# Designing an antibody Fv against lambda head decoration protein D

The target is bacteriophage lambda head decoration protein D, from Actinomycetes.

Target sequence: MEGIAQTRTEYGSGNRRWLGDLHGLNSTEGGTLNGALFPAGTFPDGLVRSGTDLGRVTASGLLGPYDNAATDGRQTCVGHLVSDQVVTATSRNDAALLNHGAVVRTYLPTGSGHDAAAEADLPGIRYRNA

Starting Fv, with its heavy chain (HC) and light chain (LC) each numbered sequentially: VH: QVQLQESGPGLVAPSQSLSITCTVSGFSSTRYRDNWVRQPPGKGLEWLGMIYYTGDTGYNSALKSRLSISKDNSKSQVFLKMNSLHTDDTARYYCARVEKGKMQYWGQGTTLTVSS VL: DIVLTQSPASLSASVGETVTITCRASGNIYNMLAWYQQKQGKSPQLLVYYADKLADGVPSRFSGSGSGTQYSLKINSLQPDDFGSYYCQHTGDNTATFGGGTKLEIK

In silico complex, binder last:
């Protein structure tokens, strides 16, 4: 039997090894992902993995991938996606993001977009290597 | 420190094509946007176009039909090609890099004179 | 495409004066506006980004303000080194636009 009810929570929780402690999960911020902002080349099958760096489009208030080269507001990292999300070009996913706590940068997902500039945006997060 | 330097032919005849190279050195984010800007003598700045780190481009709509921007990541170079030159294309040509929403890094520019 | 209308086109002032340069956008640019200084024969230098954030190393006598379609650069207590040209700039998704410039000359 194949279906979403069978294995969803293990994939939905994602790999959370990037969480350096659990205290930040008590104070996560909510936001809405705009699925159109997540290109398939970086997010195959629409999967946005736990730990992905997020930026906010100033005009809409919606979240997309953090992108240091952007000029629409997403050049500022606002937090890390807490749980895996599946997006489509038209989807609007309510999601939690971590903006305080501790993060093990070594375990952030491939394609997270994370860089030193993102860490400078998030002074409430302590970053370390594994 | 990111540094940019433009190089080009200096003098070109009308109706010919221009190729200007921007060479980028120093440390930078892997995610950036490179821009071409020109300034005719005694006049203001005019944005020509840009290339995103992904290779995606955008152009000034008034000049779009004559412009092409490309890059060679192995040489850290960005190229501006402009076809069908006019004497009005005489200007100083700059490349500039955007990171973190800031167009902070500028080359010194290179002068192009279009004259018969 | 966004059009930026910068005023005045030229301005004469004395050292120690305070001046204000304005930039009007044809549509809402959501504070995605920068200000540049360009001295004769030099490359532009970033002064202000995100409408009101000073770039590194820029003296606090420079300040940016505004929202929506209307933005200003204020220069308090002009110094001799402040004379030159000033440009506002908007960067959109795949485009950018400069204002027409303001030449600030010593009176």
């Amino acid at each position: 039997m194949e279906g979403i009810a069978q294995t969803r929570t293990e994939y939905g929780s994602g790999n959370r090894r990037w969480l350096g402690d659990l205290h930040g999960l008590n104070s996560t911020e909510g936001g809405t992902l705009n699925g159109a902002l997540f290109p398939a080349g970086t997010f195959p099958d629409g999967l946005v993995r736990s730990g992905t760096d997020l930026g906010r489009v100033t005009a809409s208030g919606l979240l997309g991938p953090y992108d240091n080269a952007a000029t629409d507001g997403r050049q500022t990292c606002v937090g890390h996606l807490v749980s895996d999300q599946v997006v489509t070009a038209t989807s609007r996913n309510d999601a939690a993001l971590l903006n305080h706590g501790a993060v093990v940068r070594t375990y952030l997902p491939t394609g997270s977009g994370h860089d030193a500039a993102a860490e400078a945006d998030l002074p409430g997060i302590r970053y370390r290597n594994a | 420190q990111v540094q940019l330097q433009e190089s080009g032919p200096g003098l070109v005849a009308p109706s010919q094509s221009l190729s200007i190279t921007c060479t980028v050195s120093g440390f930078s984010s892997t995610r950036y946007r490179d821009n071409w800007v020109r300034q005719p003598p005694g006049k203001g700045l005019e944005w020509l176009g840009m290339i995103y780190y992904t290779g995606d481009t955008g152009y000034n709509s008034a000049l779009k039909s004559r412009l092409s921007i490309s890059k060679d990541n192995s040489k850290s170079q960005v190229f501006l090609k402009m076809n069908s030159l006019h004497t009005d294309d005489t200007a100083r040509y700059y490349c500039a890099r955007v990171e973190k929403g800031k167009m902070q890094y500028w080359g010194q520019g290179t002068t192009l004179t279009v004259s018969s | 495409d966004i059009v930026l209308t910068q005023s005045p086109a030229s301005l004469s002032a004395s050292v120690g004066e305070t001046v204000t340069i304005t930039c009007r956008a044809s549509g809402n640019i959501y504070n995605m506006l920068a200000w540049y200084q360009q001295k004769q024969g030099k490359s532009p230098q970033l002064l202000v980004y995100y409408a009101d954030k000073l770039a590194d190393g820029v003296p606090s006598r420079f300040s940016g303000s505004g929202s929506g379609t209307q933005y200003s650069l204020k220069i308090n207590s002009l110094q001799p080194d402040d004379f030159g040209s000033y440009y506002c700039q908007h960067t959109g998704d795949n485009t950018a636009t400069f204002g027409g410039g303001t030449k600030l000359e010593i009176k």

Every structure and outcome here is computed rather than measured, with each effect judged by comparing predicted interfaces.

## The HC tyrosines beside target D67 and A69

HC Y52, in CDR-H2, hydrogen-bonds to target D67 and rests against A69. Before I order HC Y52E, is it predicted to hurt binding?

Result: Yes, predicted binding suffers badly, and the starting Fv remains the working design. The mutant has no reliable placement on the target. Glutamate probably gives up nonpolar contact while bringing a negative charge close to target D67.

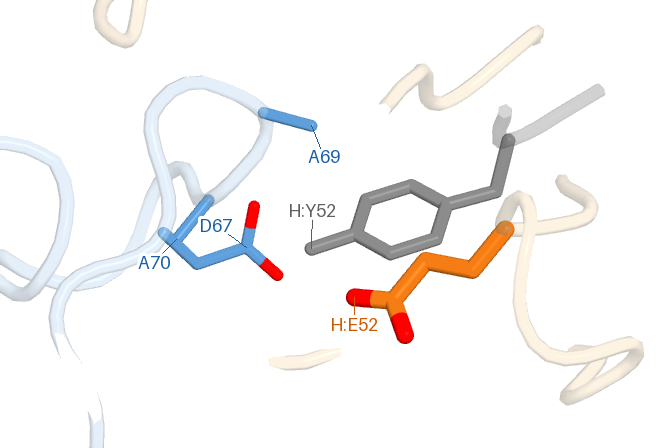
HC Y52E beside target D67, A69 and A70, with the old side chain gray, the new one orange and target residues blue. In every panel, a dashed line is a polar contact in that particular model; only those that persist from model to model count as bonds in the text.

Its neighbor HC Y53 lies against target D67 and A69. Does HC Y53S make the modelled association less stable?

Result: Yes, far less stable in the model, so the tyrosine stays. No convincing complex emerges, perhaps because serine is too short to cover the surface beneath the ring.

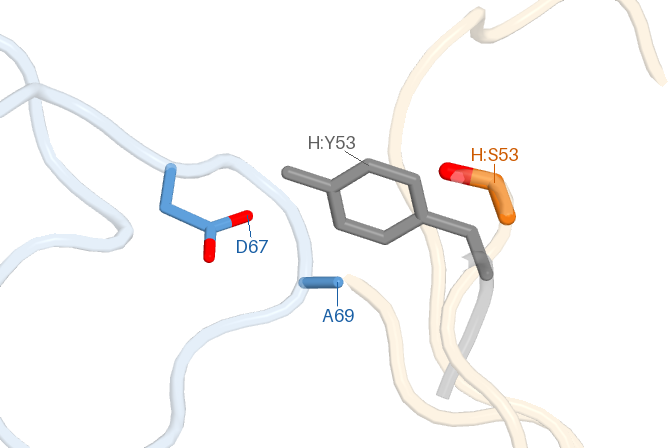
HC Y53S with target D67 and A69.

## Around target T71

In CDR-H1, HC R33 hydrogen-bonds to target T71. HC G101 in CDR-H3 grazes target N68, A70, T71 and Q75, while LC Y30 in CDR-L1 covers target T58 and A59. HC R33F + HC G101N + LC Y30S: keep or toss?

Result: Toss; predicted binding worsens greatly. The mutant's position is uncertain. Lost contacts and crowding at the glycine are both plausible causes, but no single mutation can be blamed.

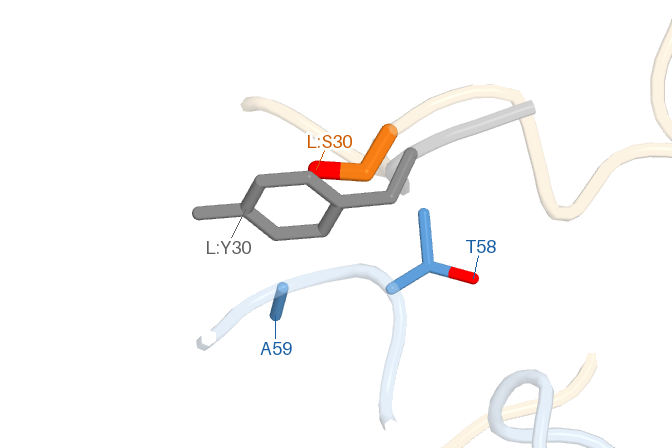
LC Y30S with target T58 and A59, the mutant overlaid on the working design's pose.

LC D93, in CDR-L3, makes no lasting contact with the target. Before LC D93Q goes on the order sheet, should I expect it to hurt binding?

Result: No, it actually helps predicted binding, and this mutant becomes the working design. LC Q93 lies against target A70 and D72, hydrogen-bonding to T71 and to the backbone of both T71 and D72. Nearby, HC R33 gains a hydrogen bond to the target A69 backbone, LC M32 meets target T71, and the LC T91 backbone bonds to that same threonine. Glutamine is longer than aspartate and uncharged, so it probably reaches this loop without being repelled by target D72.

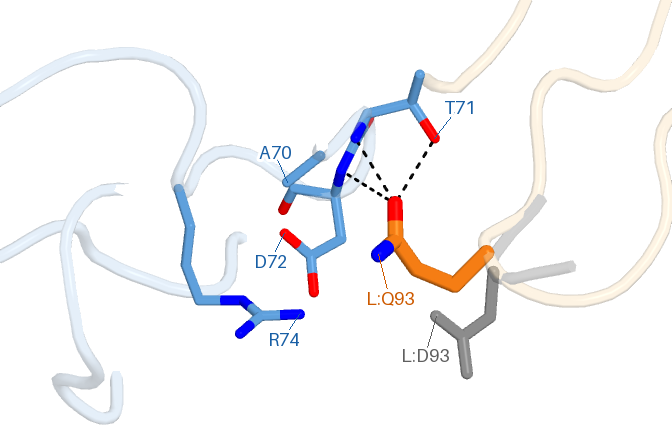
LC D93Q with target A70, T71, D72 and R74.

HC R33 now presses against target T71 and hydrogen-bonds to both it and the A69 backbone. Does HC R33K make the predicted association less stable?

Result: No, predicted stability is about the same, and the working design retains arginine. Lysine keeps the hydrogen bond to target T71, but arginine's other contacts go, as does the one between LC M32 and target T71. A long, positively charged hydrogen-bond donor seems sufficient here.

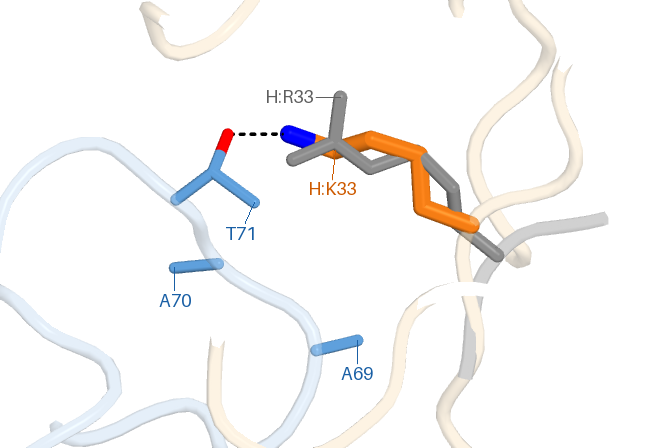
HC R33K with target A69, A70 and T71.

LC G92, in CDR-L3, uses its backbone to hydrogen-bond to target T71. LC G92D: keep or toss?

Result: Toss; computed binding worsens. The backbone bond survives, and LC Y50 gains a hydrogen bond to target Q75. However, HC K100 loses its backbone bond to target N68, and LC M32 parts from target T71 and D72. An acidic side chain may unsettle the fit against a loop that already carries aspartates.

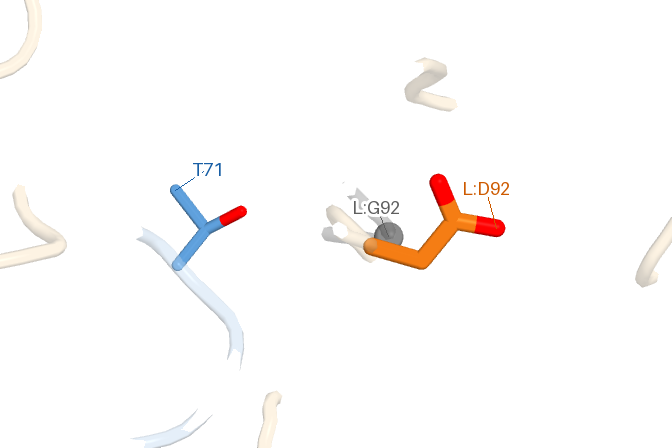
LC G92D with target T71.

## CDR-H2 and CDR-L3 along the target loop

In the working design, HC Y53 rests on target A69. Before I order HC Y53I, is it expected to hurt binding?

Result: Yes, predicted binding suffers severely, and the mutation is dropped. The Fv cannot be placed with confidence. Hydrophobicity alone appears insufficient, since branched isoleucine lacks tyrosine's flat ring, reach and hydroxyl.

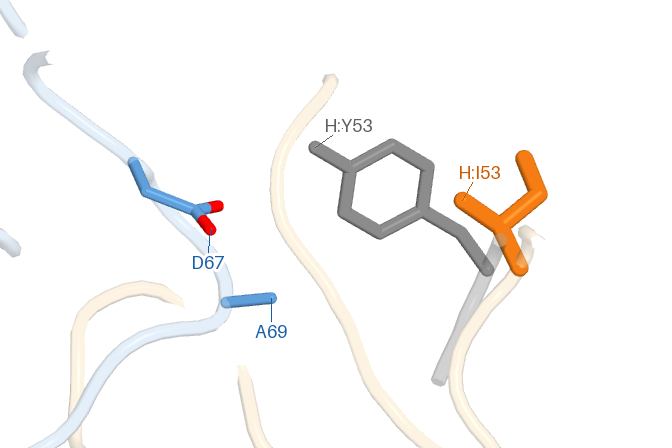
HC Y53I with target D67 and A69, the mutant superimposed on the working design's pose.

HC Y52 and HC Y53 both touch target A69, and the LC G92 backbone bonds to target T71. Does HC Y52A + HC Y53S + LC G92D destabilize the modelled complex?

Result: Yes, it is predicted to be much less stable, so the working design stands. No dependable arrangement appears. Shrinking both tyrosines probably uncovers target A69, and HC Y53S and LC G92D are each already unfavorable alone.

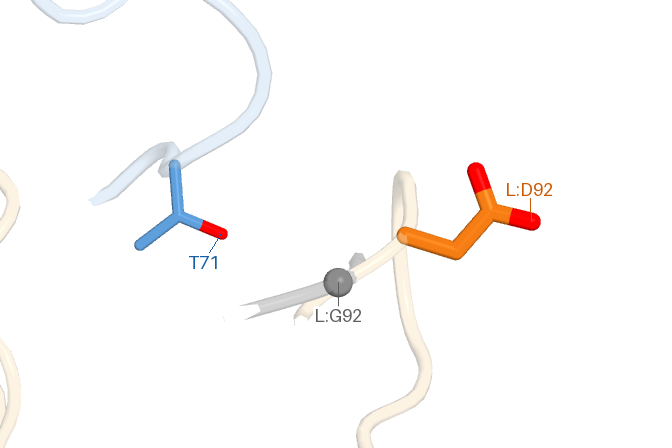
LC G92D, one of this mutant's three mutations, with target T71.

LC Y50, in CDR-L2, hydrogen-bonds to target T58 and lies against G73. HC Y53 touches target A69, and the LC G92 backbone bonds to target T71. HC Y53K + LC Y50R + LC G92K: keep or toss?

Result: Toss; predicted binding falls sharply. The model offers no trustworthy contacts. Positive charges might seem suited to the target's acidic loop, but here they apparently cannot make up for replacing two rings and a glycine.

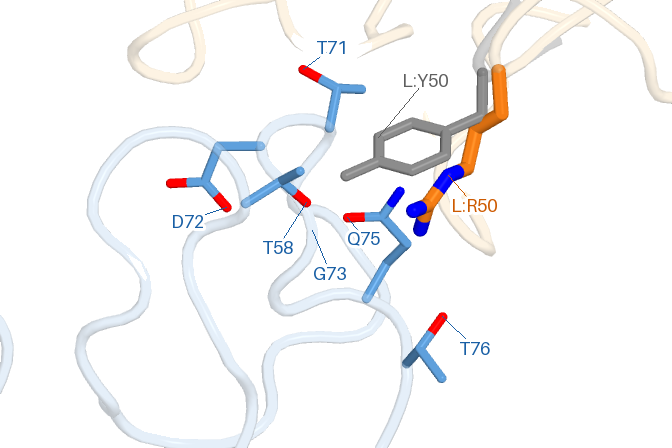
LC Y50R with target T58, T71, D72, G73, Q75 and T76.

HC R33 bonds to target T71 and the A69 backbone, and HC Y52 rests on target A69. LC T91, in CDR-L3, meets target T71 through packing and a backbone hydrogen bond. Before I order HC R33K + HC Y52M + LC T91S, is it predicted to hurt binding?

Result: No, predicted binding improves, and all three mutations join LC D93Q in the working design. HC K33 bonds to and touches target T71, HC M52 covers target A69, and LC S91 stays against target T71.

The gains appear at target D67, which forms a salt bridge with HC R31 and both a hydrogen bond and close contact with HC Y53. Meanwhile, HC S29 and HC K100 lose hydrogen bonds to target N68, and LC M32 leaves target T71. Slimmer side chains may let their neighbors settle around target D67, though the credit belongs to the combination.

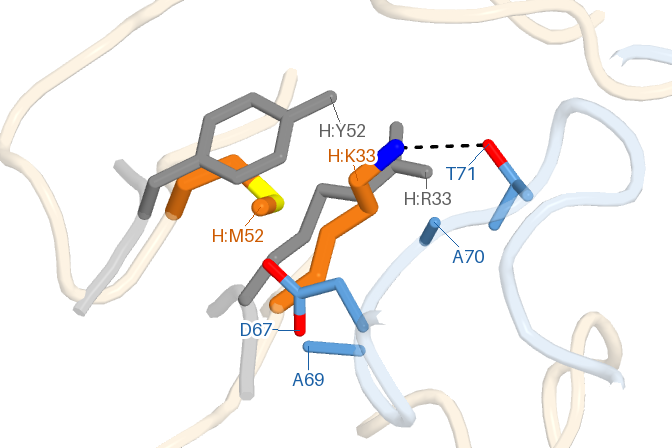
HC R33K + HC Y52M with target D67, A69, A70 and T71.

## CDR-L1 and CDR-H1

HC Y53 now bonds to target D67 and covers D67 and A69. LC Y30 lies on target T58 and A59, and the LC G92 backbone bonds to target T71. Does HC Y53H + LC Y30N + LC G92N make the predicted association less stable?

Result: Yes, modelled stability drops steeply, and none of the three is kept. The bound geometry is unresolved. Smaller polar replacements may cover less surface than the tyrosines, while asparagine may crowd the glycine's site.

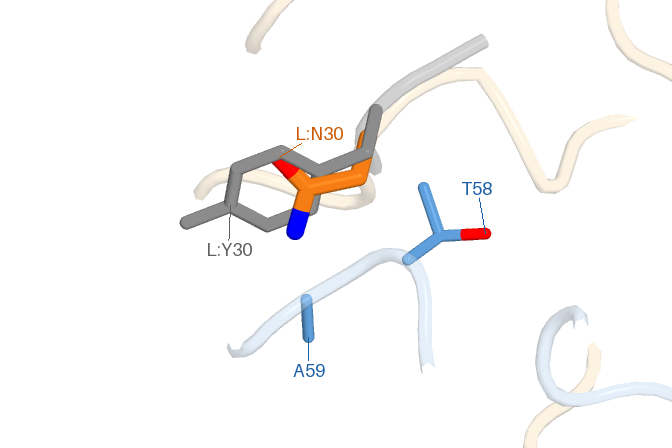
LC Y30N with target T58 and A59.

HC Y32, in CDR-H1, only brushes target A69. LC Y30 covers target T58 and A59, and LC Q93 now simply rests against target D72. HC Y32L + LC Y30N + LC Q93Y: keep or toss?

Result: Toss; binding is expected to be far weaker. With three loops altered and no credible model of the complex, the cause cannot be pinned down.

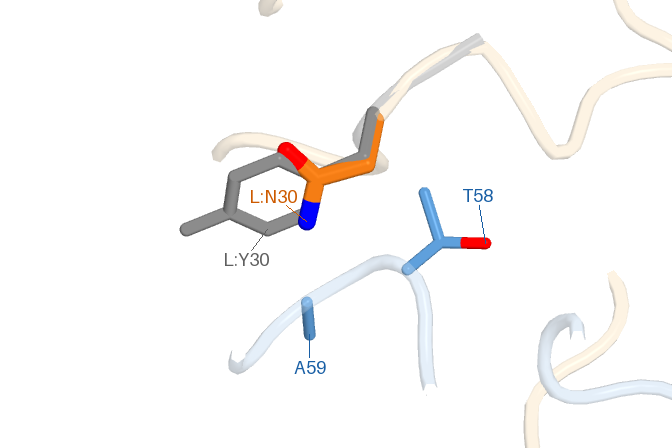
LC Y30N with target T58 and A59, this mutant laid over the working design's pose.

HC R31, in CDR-H1, forms a salt bridge with target D67. Before HC R31S goes on the order sheet, should I expect it to hurt binding?

Result: Yes, predicted binding suffers, so arginine stays. Serine finds no consistent partner, and the Fv sits differently on the target. The long, charged side chain probably helps set the Fv's orientation.

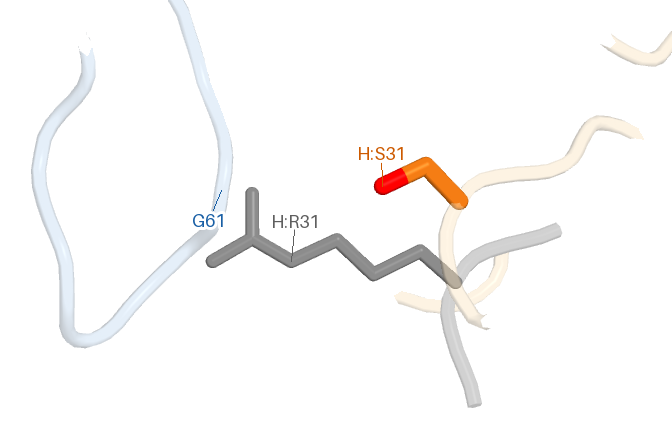
HC R31S with target G61, the working design overlaid on the mutant's pose.

HC K33 and LC S91 both touch target T71, the lysine adding a hydrogen bond, while LC Y30 covers target T58 and A59. Does HC K33F + LC Y30N + LC S91I destabilize the modelled association?

Result: Yes, it is far less stable in the prediction, and the working design is unchanged. No clear binding mode emerges. Bulky nonpolar groups may suit target T71 poorly, and losing the LC Y30 ring could add to the cost.

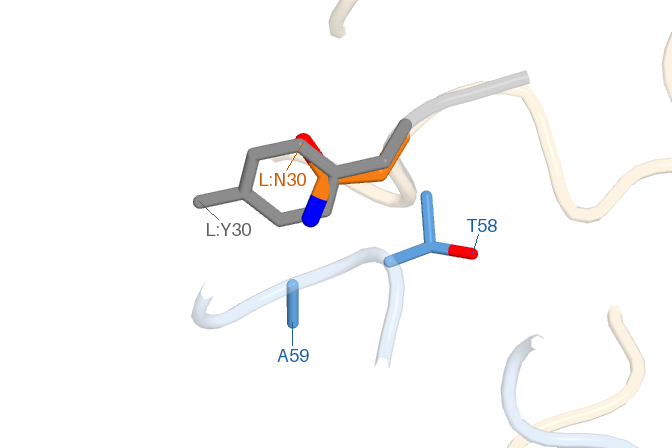
LC Y30N near target T58 and A59, with the mutant aligned to the working design's pose.

LC Y30 spans target T58 and A59. LC Y30A on its own: keep or toss?

Result: Toss; predicted binding worsens. Alanine still touches target T58 but no longer A59, and a hydrogen bond gained between HC K100 and target Y66 does not compensate. The ring's breadth probably matters on this patch.

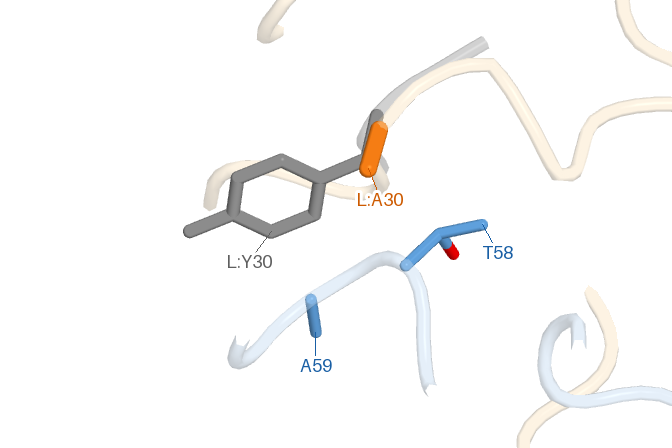
LC Y30A with target T58 and A59.

## Glancing contacts in CDR-H1 and CDR-H3

HC Y32 makes only faint contact with target A69. Before I order HC Y32R, is it predicted to hurt binding?

Result: Yes, computed binding suffers, and tyrosine is retained. Arginine touches target A69 just as faintly, so the contacts do not explain the loss. The ring may support the shape of CDR-H1.

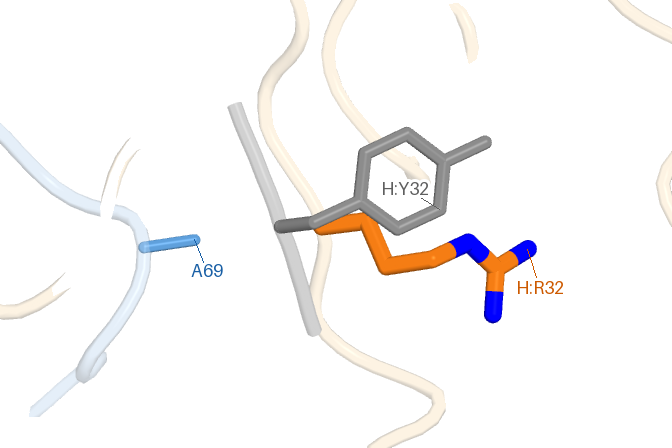
HC Y32R with target A69.

HC G101 skims target A70, T71 and Q75. Does HC G101T make the modelled association less stable?

Result: Yes, predicted stability falls greatly, so glycine stays. The mutant has no well-defined position on the target. Branched threonine may not fit so near the target loop, or CDR-H3 may need glycine's backbone freedom.

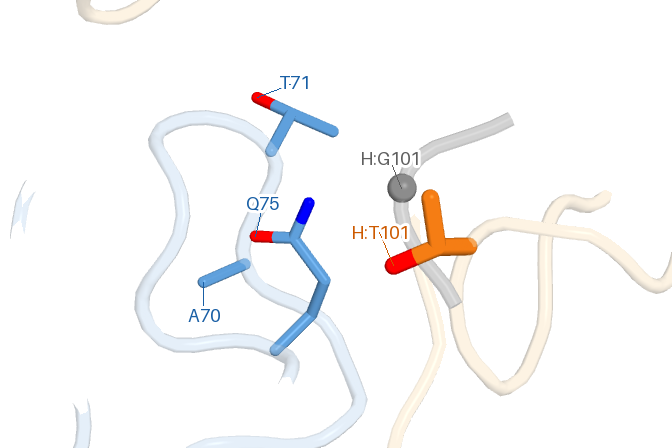
HC G101T with target A70, T71 and Q75, the mutant superimposed on the working design's pose.

## The whole interface

The best design overall carries HC R33K + HC Y52M + LC T91S + LC D93Q. Its predicted binding is far better than the starting Fv's, and its interface is modelled with moderate confidence.

Final sequence: VH: QVQLQESGPGLVAPSQSLSITCTVSGFSSTRYKDNWVRQPPGKGLEWLGMIMYTGDTGYNSALKSRLSISKDNSKSQVFLKMNSLHTDDTARYYCARVEKGKMQYWGQGTTLTVSS VL: DIVLTQSPASLSASVGETVTITCRASGNIYNMLAWYQQKQGKSPQLLVYYADKLADGVPSRFSGSGSGTQYSLKINSLQPDDFGSYYCQHSGQNTATFGGGTKLEIK

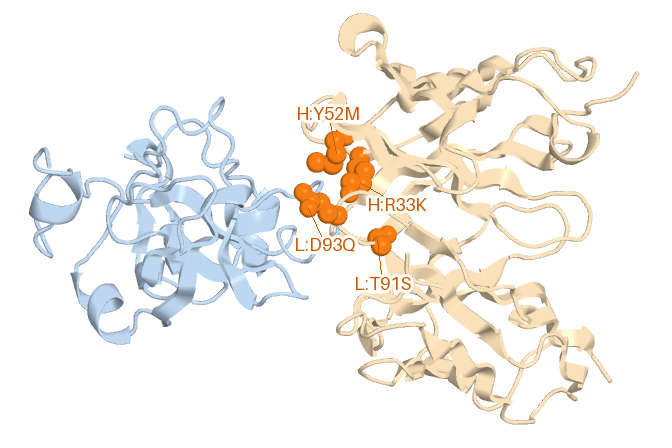
The final complex, with the target pale blue, the binder pale orange and side chains that differ from the start as orange spheres.

What does this target want from a binder? The predictions favor a close fit around its loop from D67 to D72. At target D67 and A69, they favor arginine at HC 31 for a salt bridge, tyrosine at HC 53 for packing and hydrogen bonding, and a sizeable uncharged residue, methionine or tyrosine, at HC 52. Around target T71 and D72, they favor lysine or arginine at HC 33, serine or threonine at LC 91, and glutamine over aspartate at LC 93.

Beyond that stretch, they favor a broad tyrosine at LC 30 over target T58 and A59. HC K100 also reaches the target Q75 backbone and the helical residues A117 and D121, forming a salt bridge with the latter, although no mutant tests it.

The predictions argue against acidic side chains at HC 52, LC 92 and LC 93, against replacing the tyrosines at HC 32, HC 53 and LC 30, and against adding bulk at HC G101 or LC G92.